Side-chain replacements in a nanobody against a DUF1801 protein

The target was a DUF1801 domain-containing protein from Xanthomonadaceae, possibly a single domain of it: MKTPRQSAATTNSTAAETQPNLFAALRSLMIPYRSRLDVVHDEDDHFYANCRHLDAKGKAQFFGAVKVSGRKHVVHFMPVYDFPELLSDISPALKKRMQGKSCFNFDALDPALLQELQHLVEQGVARYENAGKL

The starting nanobody was: QVQLVESGGGLVRPGGSLRLSCAASGSTIRIYSFGWYRQAPGKQRELVARITSSGRTYYADSVKGRFTISRDNAKNAVYLQMNSLKPEDTAVYYCNAEPPYDEDAEYWGQGTQVTVSS

This is the structural model for those sequences.
Amino acid sequence: MKTPRQSAATTNSTAAETQPNLFAALRSLMIPYRSRLDVVHDEDDHFYANCRHLDAKGKAQFFGAVKVSGRKHVVHFMPVYDFPELLSDISPALKKRMQGKSCFNFDALDPALLQELQHLVEQGVARYENAGKL
Amino acid sequence: QVQLVESGGGLVRPGGSLRLSCAASGSTIRIYSFGWYRQAPGKQRELVARITSSGRTYYADSVKGRFTISRDNAKNAVYLQMNSLKPEDTAVYYCNAEPPYDEDAEYWGQGTQVTVSS
Repeated sequence: MKTPRQSAATTNSTAAETQPNLFAALRSLMIPYRSRLDVVHDEDDHFYANCRHLDAKGKAQFFGAVKVSGRKHVVHFMPVYDFPELLSDISPALKKRMQGKSCFNFDALDPALLQELQHLVEQGVARYENAGKL
Repeated sequence: QVQLVESGGGLVRPGGSLRLSCAASGSTIRIYSFGWYRQAPGKQRELVARITSSGRTYYADSVKGRFTISRDNAKNAVYLQMNSLKPEDTAVYYCNAEPPYDEDAEYWGQGTQVTVSS
């Protein structure tokens, strides 16, 4: 009655990328606003969105992005470029992660920095709303 | 790298219509915004219409209600339907592909002539 069956294939999947929770955590900073954005990329290693606002020449206003580059995760958040006073009270630890005027580099999940960056994103969104860009 | 080739220009009487096409090759156009620009002799190039990667559109006041920009990502093409043409629409029309903000290149076609004359 019993038919022996050998499993001819391993059922183990290939190992998942070691950083998917960092990207997802950084992406989650922008997702609450997704319905008010024009999302250009939303892939496993790249999130990119413009504001729905068009400038006087009809060009879309960049809002922000999260991109994986090797082990580095780059968060690009345009409101702090347009309103640099938003950066005046950020912690030294978050400031150390900045590159240029609007990018933040991460290589590991840091809940305290993520929470601080979340607050900064909320402030940047509020400023863009007041400026008519969201 | 994206290459753009415009077509569909020509001579048309006032009140007539033309449909310009911008064929893209070398890469998918899905992530690009596109603009149609025009330039009359001795004038600066001016934006006529723009379409974002998500399909939102913008028109210069001088063409609003008469021109329609569209895109077909499956055919890798962008179009400009021009209705109710006027002599002041006479120009060379250029297709422009604008990269996402952090990309370093935009692309232009060679242009196609539109002449509106009675």

Numbering runs sequentially along each chain, not by an antibody scheme. The target site comprised strand residues Asp38, Val39, Val40, His41, Glu43, His46, Tyr48, Ala65, Lys67 and His76, and loop residues Arg52, Leu54 and Ala56 through Ala60. Nothing was tested at the bench: all structures and binding effects are a model's predictions.

Variant 1 changed the nanobody's arginine 50 to aspartate (CDR2) and proline 100 to tryptophan (CDR3). The starting design, serving as the current lead, could not be placed reliably on the target, so neither residue had known partners. The variant underperformed in silico, and its own placement was too uncertain to show why.

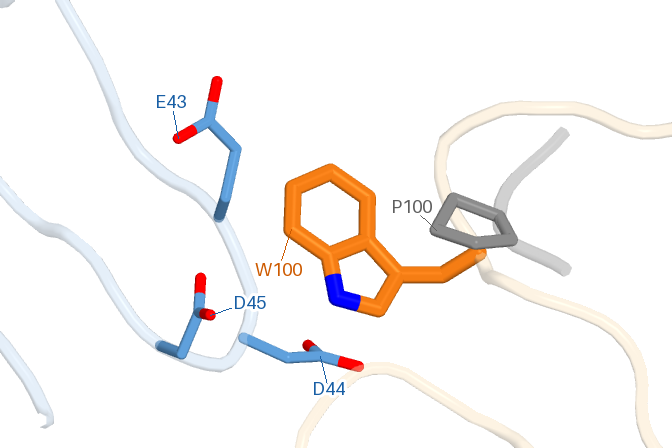
Proline 100 to tryptophan near target Glu43, Asp44 and Asp45, with the old binder laid onto the new pose; close-ups show old side chains gray, new ones orange and target residues blue. Only one of the repeated predictions is pictured each time, with dashes for its possible hydrogen bonds; the description keeps to bonds found in a majority of the models.

Variant 2 changed threonine 52 to leucine, at a CDR2 position with no established contacts. The predicted effect was negative. The binding mode stayed unresolved, leaving no structural explanation.

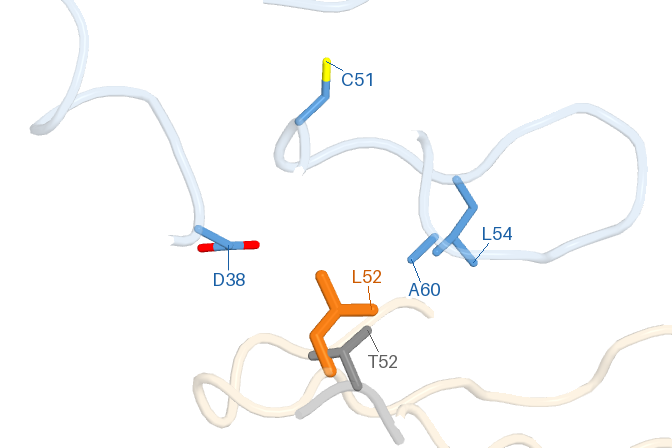
Threonine 52 to leucine, with target Asp38, Cys51, Leu54 and Ala60.

Variant 3 changed arginine 50 to leucine and tyrosine 58 to leucine, both in CDR2 and without known partners. By the model, it was less likely to bind. Again, no dependable pose emerged.

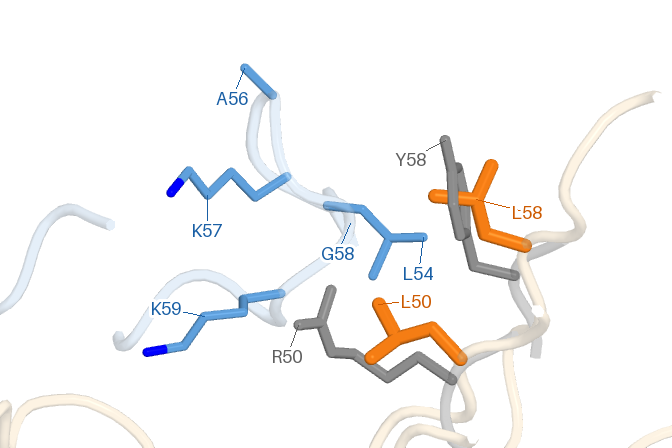
Arginine 50 to leucine and tyrosine 58 to leucine, with target Leu54 and Ala56 through Lys59.

Variant 4 changed serine 54 to valine, another CDR2 position without assigned contacts. It far outperformed the starting design in silico and became the current lead. The nanobody now had a well-defined pose, with Val54 against target Asp38. Valine's compact, branched side chain may have supplied packing that serine could not.

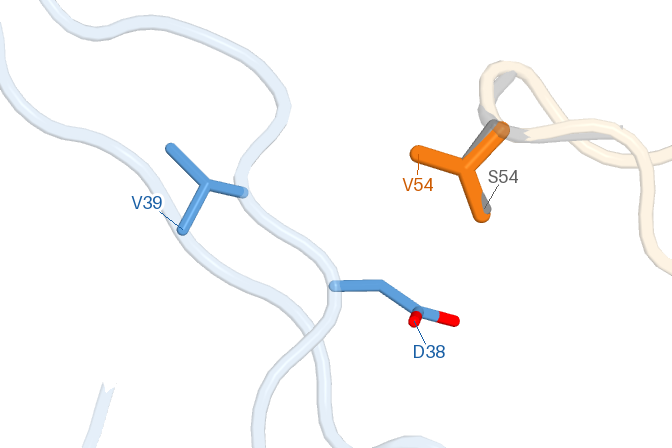
Serine 54 to valine, with target Asp38 and Val39.

Variant 5 changed arginine 30 to serine in CDR1. The arginine had hydrogen-bonded to the backbone of target Val40 and formed a salt bridge with target Glu43. The predicted effect was negative. Serine made no lasting contact, probably being too short to reach either partner.

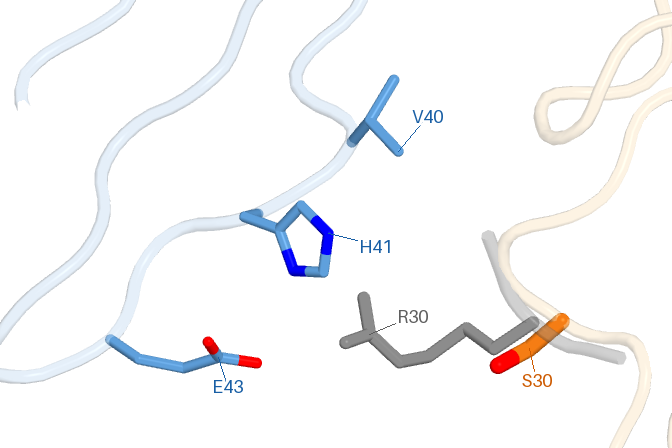
Arginine 30 to serine, with target Val40, His41 and Glu43.

Variant 6 changed arginine 30 to histidine, at the same link to target Val40 and Glu43. The model judged it far less likely to bind. Histidine touched and hydrogen-bonded to target His41 instead, while nanobody Arg50 lost contact with target Gly58. A short, mostly neutral ring apparently could not replace arginine's reach and charge.

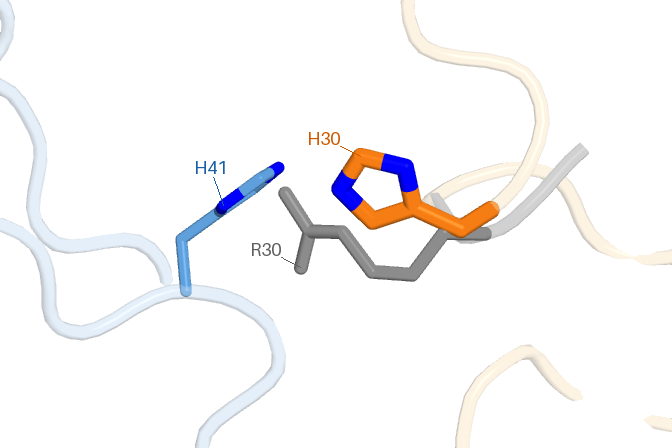
Arginine 30 to histidine by target His41, with the old binder laid onto the new pose.

Variant 7 changed serine 53 to lysine (CDR2) and tyrosine 101 to lysine (CDR3). The serine had grazed target Val40; the tyrosine had contacted target Phe62, His76 and Met78 and made a backbone hydrogen bond to target Tyr48. The pair underperformed badly in silico, and the pose became uncertain. Either new charge may have suited its largely nonpolar surroundings poorly.

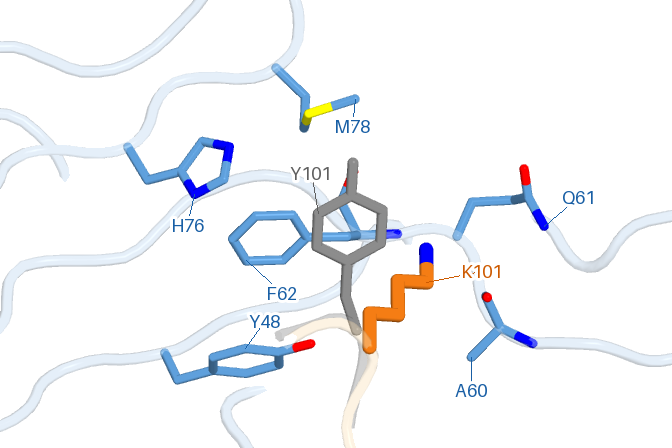
Tyrosine 101 to lysine, laid onto the earlier pose, with target Tyr48, Phe62, His76 and Met78.

Variant 8 changed isoleucine 31 to threonine (CDR1) and aspartate 102 to tyrosine (CDR3). The isoleucine had rested on target Val40 and His41; the aspartate had no consistent partner. The predicted effect was positive, making this the current lead. Thr31 kept both contacts. Tyr102 hydrogen-bonded to target His46 and lay against it and target Tyr48, Phe62, Ala65, Lys67 and His76. Nanobody Tyr58 gained a hydrogen bond to the target's Ala56 backbone, while Tyr101 left target His76. Covering an aromatic patch with a ring plausibly helped, though either replacement could have contributed.

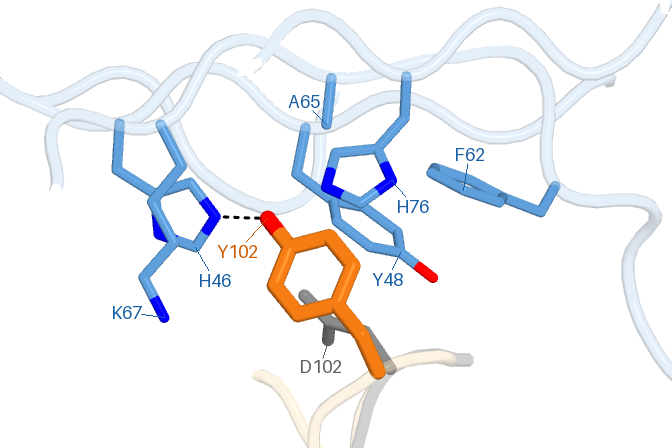
Aspartate 102 to tyrosine, with target His46, Tyr48, Phe62, Ala65, Lys67 and His76.

Variant 9 changed proline 100 to leucine and tyrosine 101 to proline. Both had touched target Tyr48, the tyrosine also hydrogen-bonding to it through the backbone and contacting target Phe62. The predicted effect was about neutral, and the current lead stayed. The packing partners were retained, but the hydrogen bond vanished, consistent with proline's lack of an amide hydrogen. Nanobody Arg56 also stopped nestling against target Asp38.

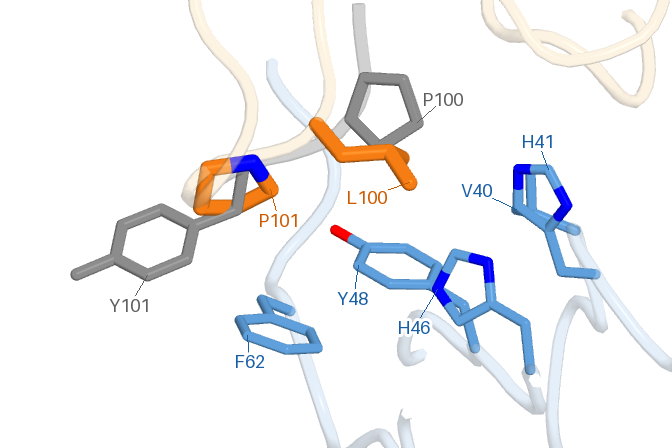
Proline 100 to leucine and tyrosine 101 to proline, with target Val40, Tyr48 and Phe62.

Variant 10 changed threonine 31 to isoleucine and serine 33 to isoleucine in CDR1. The threonine had met target Val40 and His41; the serine had no stable contact. Binding was far less likely, by the model, and no reliable pose remained. The added bulk may have crowded the loop.

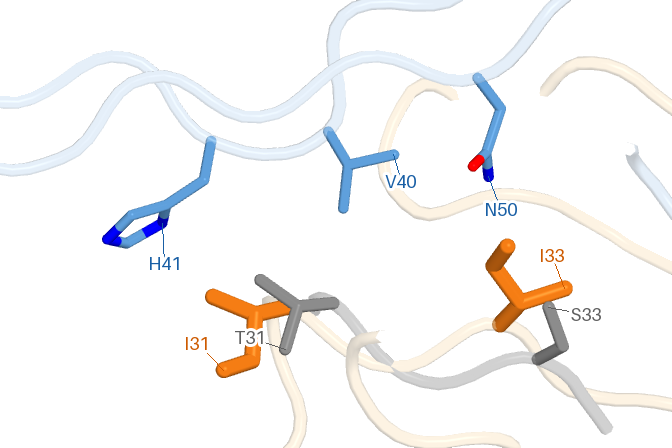
Threonine 31 to isoleucine and serine 33 to isoleucine, with target Val40, His41 and Asn50.

Variant 11 changed tyrosine 58 to threonine and tyrosine 102 to asparagine. The first had lain along target Ala56 through Gly58, bonding to the Ala56 backbone; the second had covered the patch around target His46 and Tyr48. The predicted effect was strongly negative, with no settled pose. The smaller side chains probably could not span those surfaces, though the two losses cannot be separated.

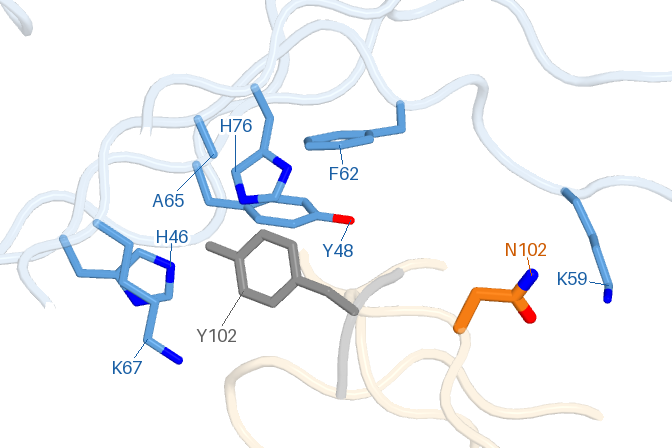
Tyrosine 102 to asparagine, laid onto the earlier pose, with target His46, Tyr48, Phe62 and His76.

Variant 12 changed arginine 30 to glutamine and threonine 31 to isoleucine, in the pair contacting target Val40, His41 and Glu43. It underperformed in silico. Gln30 only brushed target Val40 and His41, and Ile31 kept just Val40. Nanobody Ser53 settled against target Val40, but Tyr58 lost its hydrogen bond and Tyr102 left target Phe62. The missing salt bridge was one plausible cause.

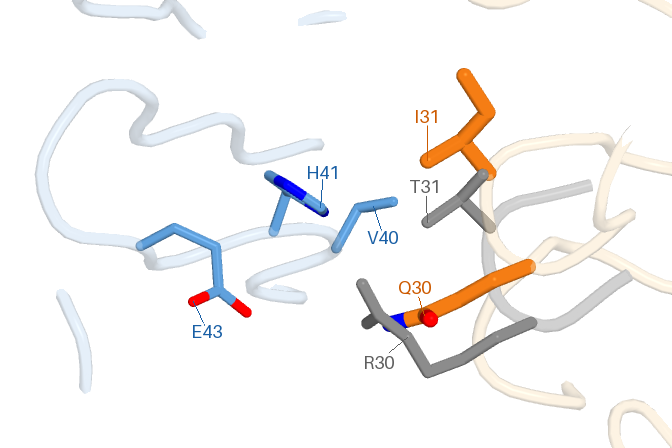
Arginine 30 to glutamine and threonine 31 to isoleucine, with target Val40, His41 and Glu43.

Variant 13 changed threonine 31 to leucine and arginine 56 to aspartate (CDR2). The threonine had touched target Val40 and His41. The arginine had formed a salt bridge with target Asp38 while lying against the like-charged target Arg52. The model found binding much less likely and could not place the nanobody reliably. Repulsion between the two aspartates may have contributed, as may leucine's bulk.

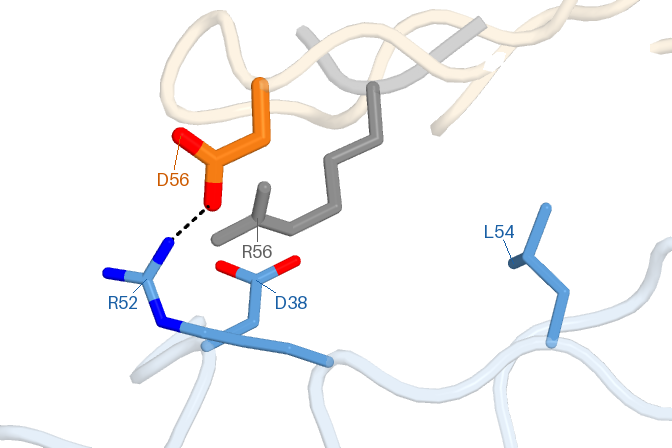
Arginine 56 to aspartate, with target Asp38, Arg52 and Leu54.

Variant 14 changed serine 53 to proline and proline 100 to leucine. The serine had skimmed target Val40, and the proline had touched target Tyr48. This variant outperformed the current lead in silico and replaced it. Both new residues pressed against target Val40, and Leu100 also contacted target Tyr48, making a backbone hydrogen bond to it. Nanobody Tyr101 traded its Tyr48 bond and Phe62 contact for packing and a hydrogen bond at target His46, while framework Leu47 left target Lys57. Enclosing Val40 with nonpolar groups may explain the pair's gain.

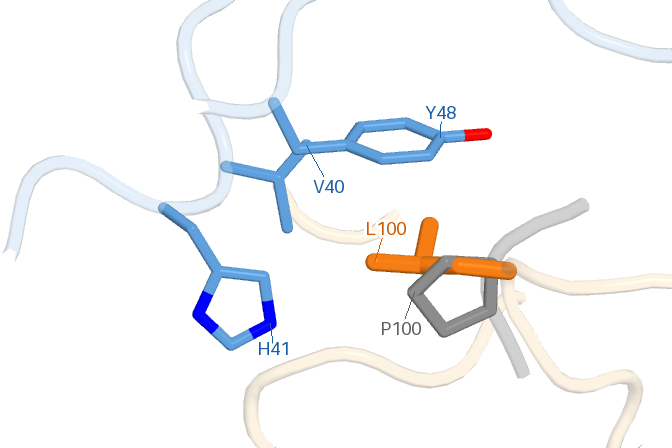
Proline 100 to leucine, with target Val40, His41 and Tyr48.

Variant 15 changed only threonine 31 to isoleucine, beside target Val40 and His41. The predicted effect was negative. Isoleucine kept both contacts, but neighboring Arg30 lost its hydrogen bond and salt bridge. Nanobody Arg56 shifted its packing from target Asp38 toward Leu54 and bonded to the target's Arg52 backbone, and Tyr101 regained target Phe62. The larger side chain may have displaced Arg30.

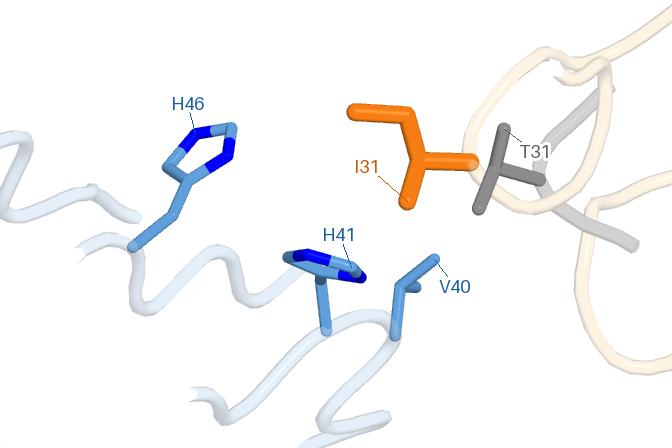
Threonine 31 to isoleucine, with target Val40, His41 and His46.

Variant 16 changed arginine 50 to tryptophan and valine 54 to histidine. The arginine had hydrogen-bonded to the target's Lys57 backbone and touched its Lys59; the valine had met target Asp38. In silico, it underperformed by a wide margin and lacked a dependable pose. Either ring may have been too bulky.

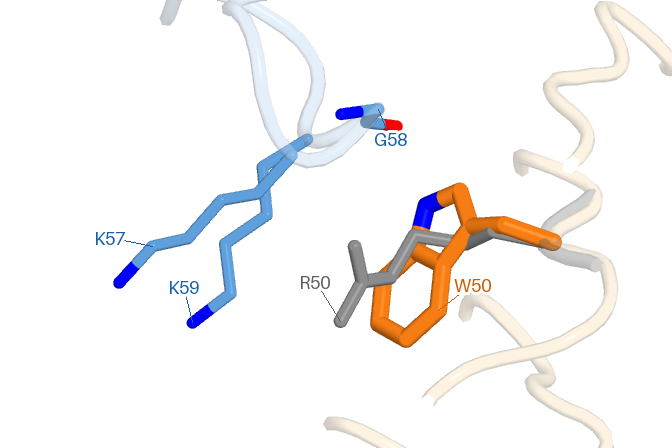
Arginine 50 to tryptophan, laid onto the earlier pose, with target Lys57, Gly58 and Lys59.

Variant 17 changed arginine 56 to asparagine, at the contact with target Asp38 and Arg52. The predicted effect was strongly negative, and the pose became indeterminate. Arginine's reach and salt bridge to Asp38 apparently outweighed any repulsion from Arg52.

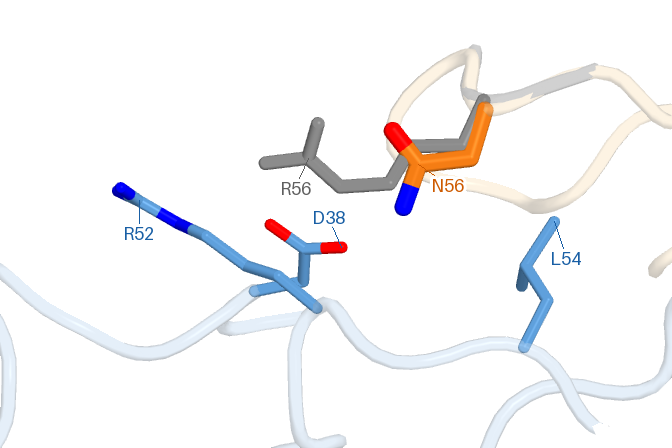
Arginine 56 to asparagine, laid onto the earlier pose, with target Asp38, Arg52 and Leu54.

Variant 18 changed arginine 30 to phenylalanine and glutamate 98 to aspartate (CDR3). The arginine had engaged target Val40 and Glu43, and the glutamate had paired with target Lys59. It was far less likely to bind, by the model. Asp98 kept its salt bridge, but Phe30 found no steady partner and the nanobody shifted. Leu100 lost target Val40 and its Tyr48 bond, while Tyr101 exchanged its His46 bond for one to target Tyr48 and met target Phe62 and Met78. Losing Arg30 probably contributed, though the shorter acid may also have mattered.

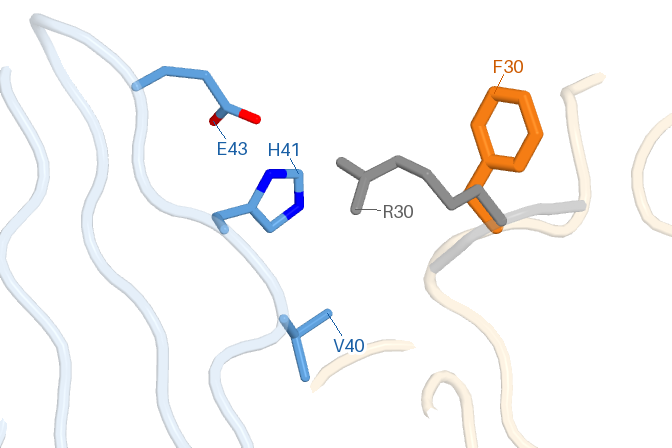
Arginine 30 to phenylalanine, with target Val40, His41 and Glu43.

The best design was variant 14, which carried Thr31, Pro53, Val54, Leu100 and Tyr102 and far outperformed the start in silico, with a confidently modelled interface: QVQLVESGGGLVRPGGSLRLSCAASGSTIRTYSFGWYRQAPGKQRELVARITPVGRTYYADSVKGRFTISRDNAKNAVYLQMNSLKPEDTAVYYCNAEPLYYEDAEYWGQGTQVTVSS

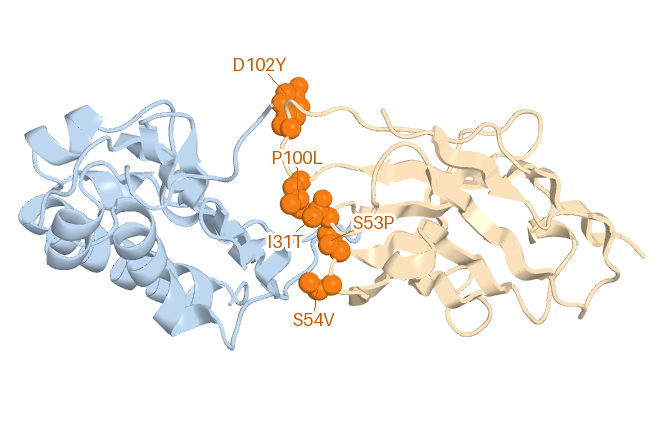
The final complex, with the target pale blue, the binder pale orange and side chains that differ from the start as orange spheres.

The predictions favor long, positive side chains facing this target's acids: Arg30 for target Glu43 and the Val40 backbone, and Arg56 for target Asp38, with compact Val54 alongside. Around target Val40, they favor threonine over isoleucine at nanobody position 31, together with the nonpolar pair Pro53 and Leu100. The aromatic surface at target His46 and Tyr48 appears to suit tyrosines at 101 and 102, although proline at 101 was tolerated alongside Leu100. The target's Ala56 to Lys59 loop was held by hydrogen bonds from Arg50 and Tyr58 and a salt bridge from Glu98. The model argues against shortening or neutralizing Arg30 or Arg56 and against enlarging residue 31. On the evidence of paired replacements only, it also disfavors lysines at 53 and 101, rings at 50 and 54, and small side chains at 58 and 102.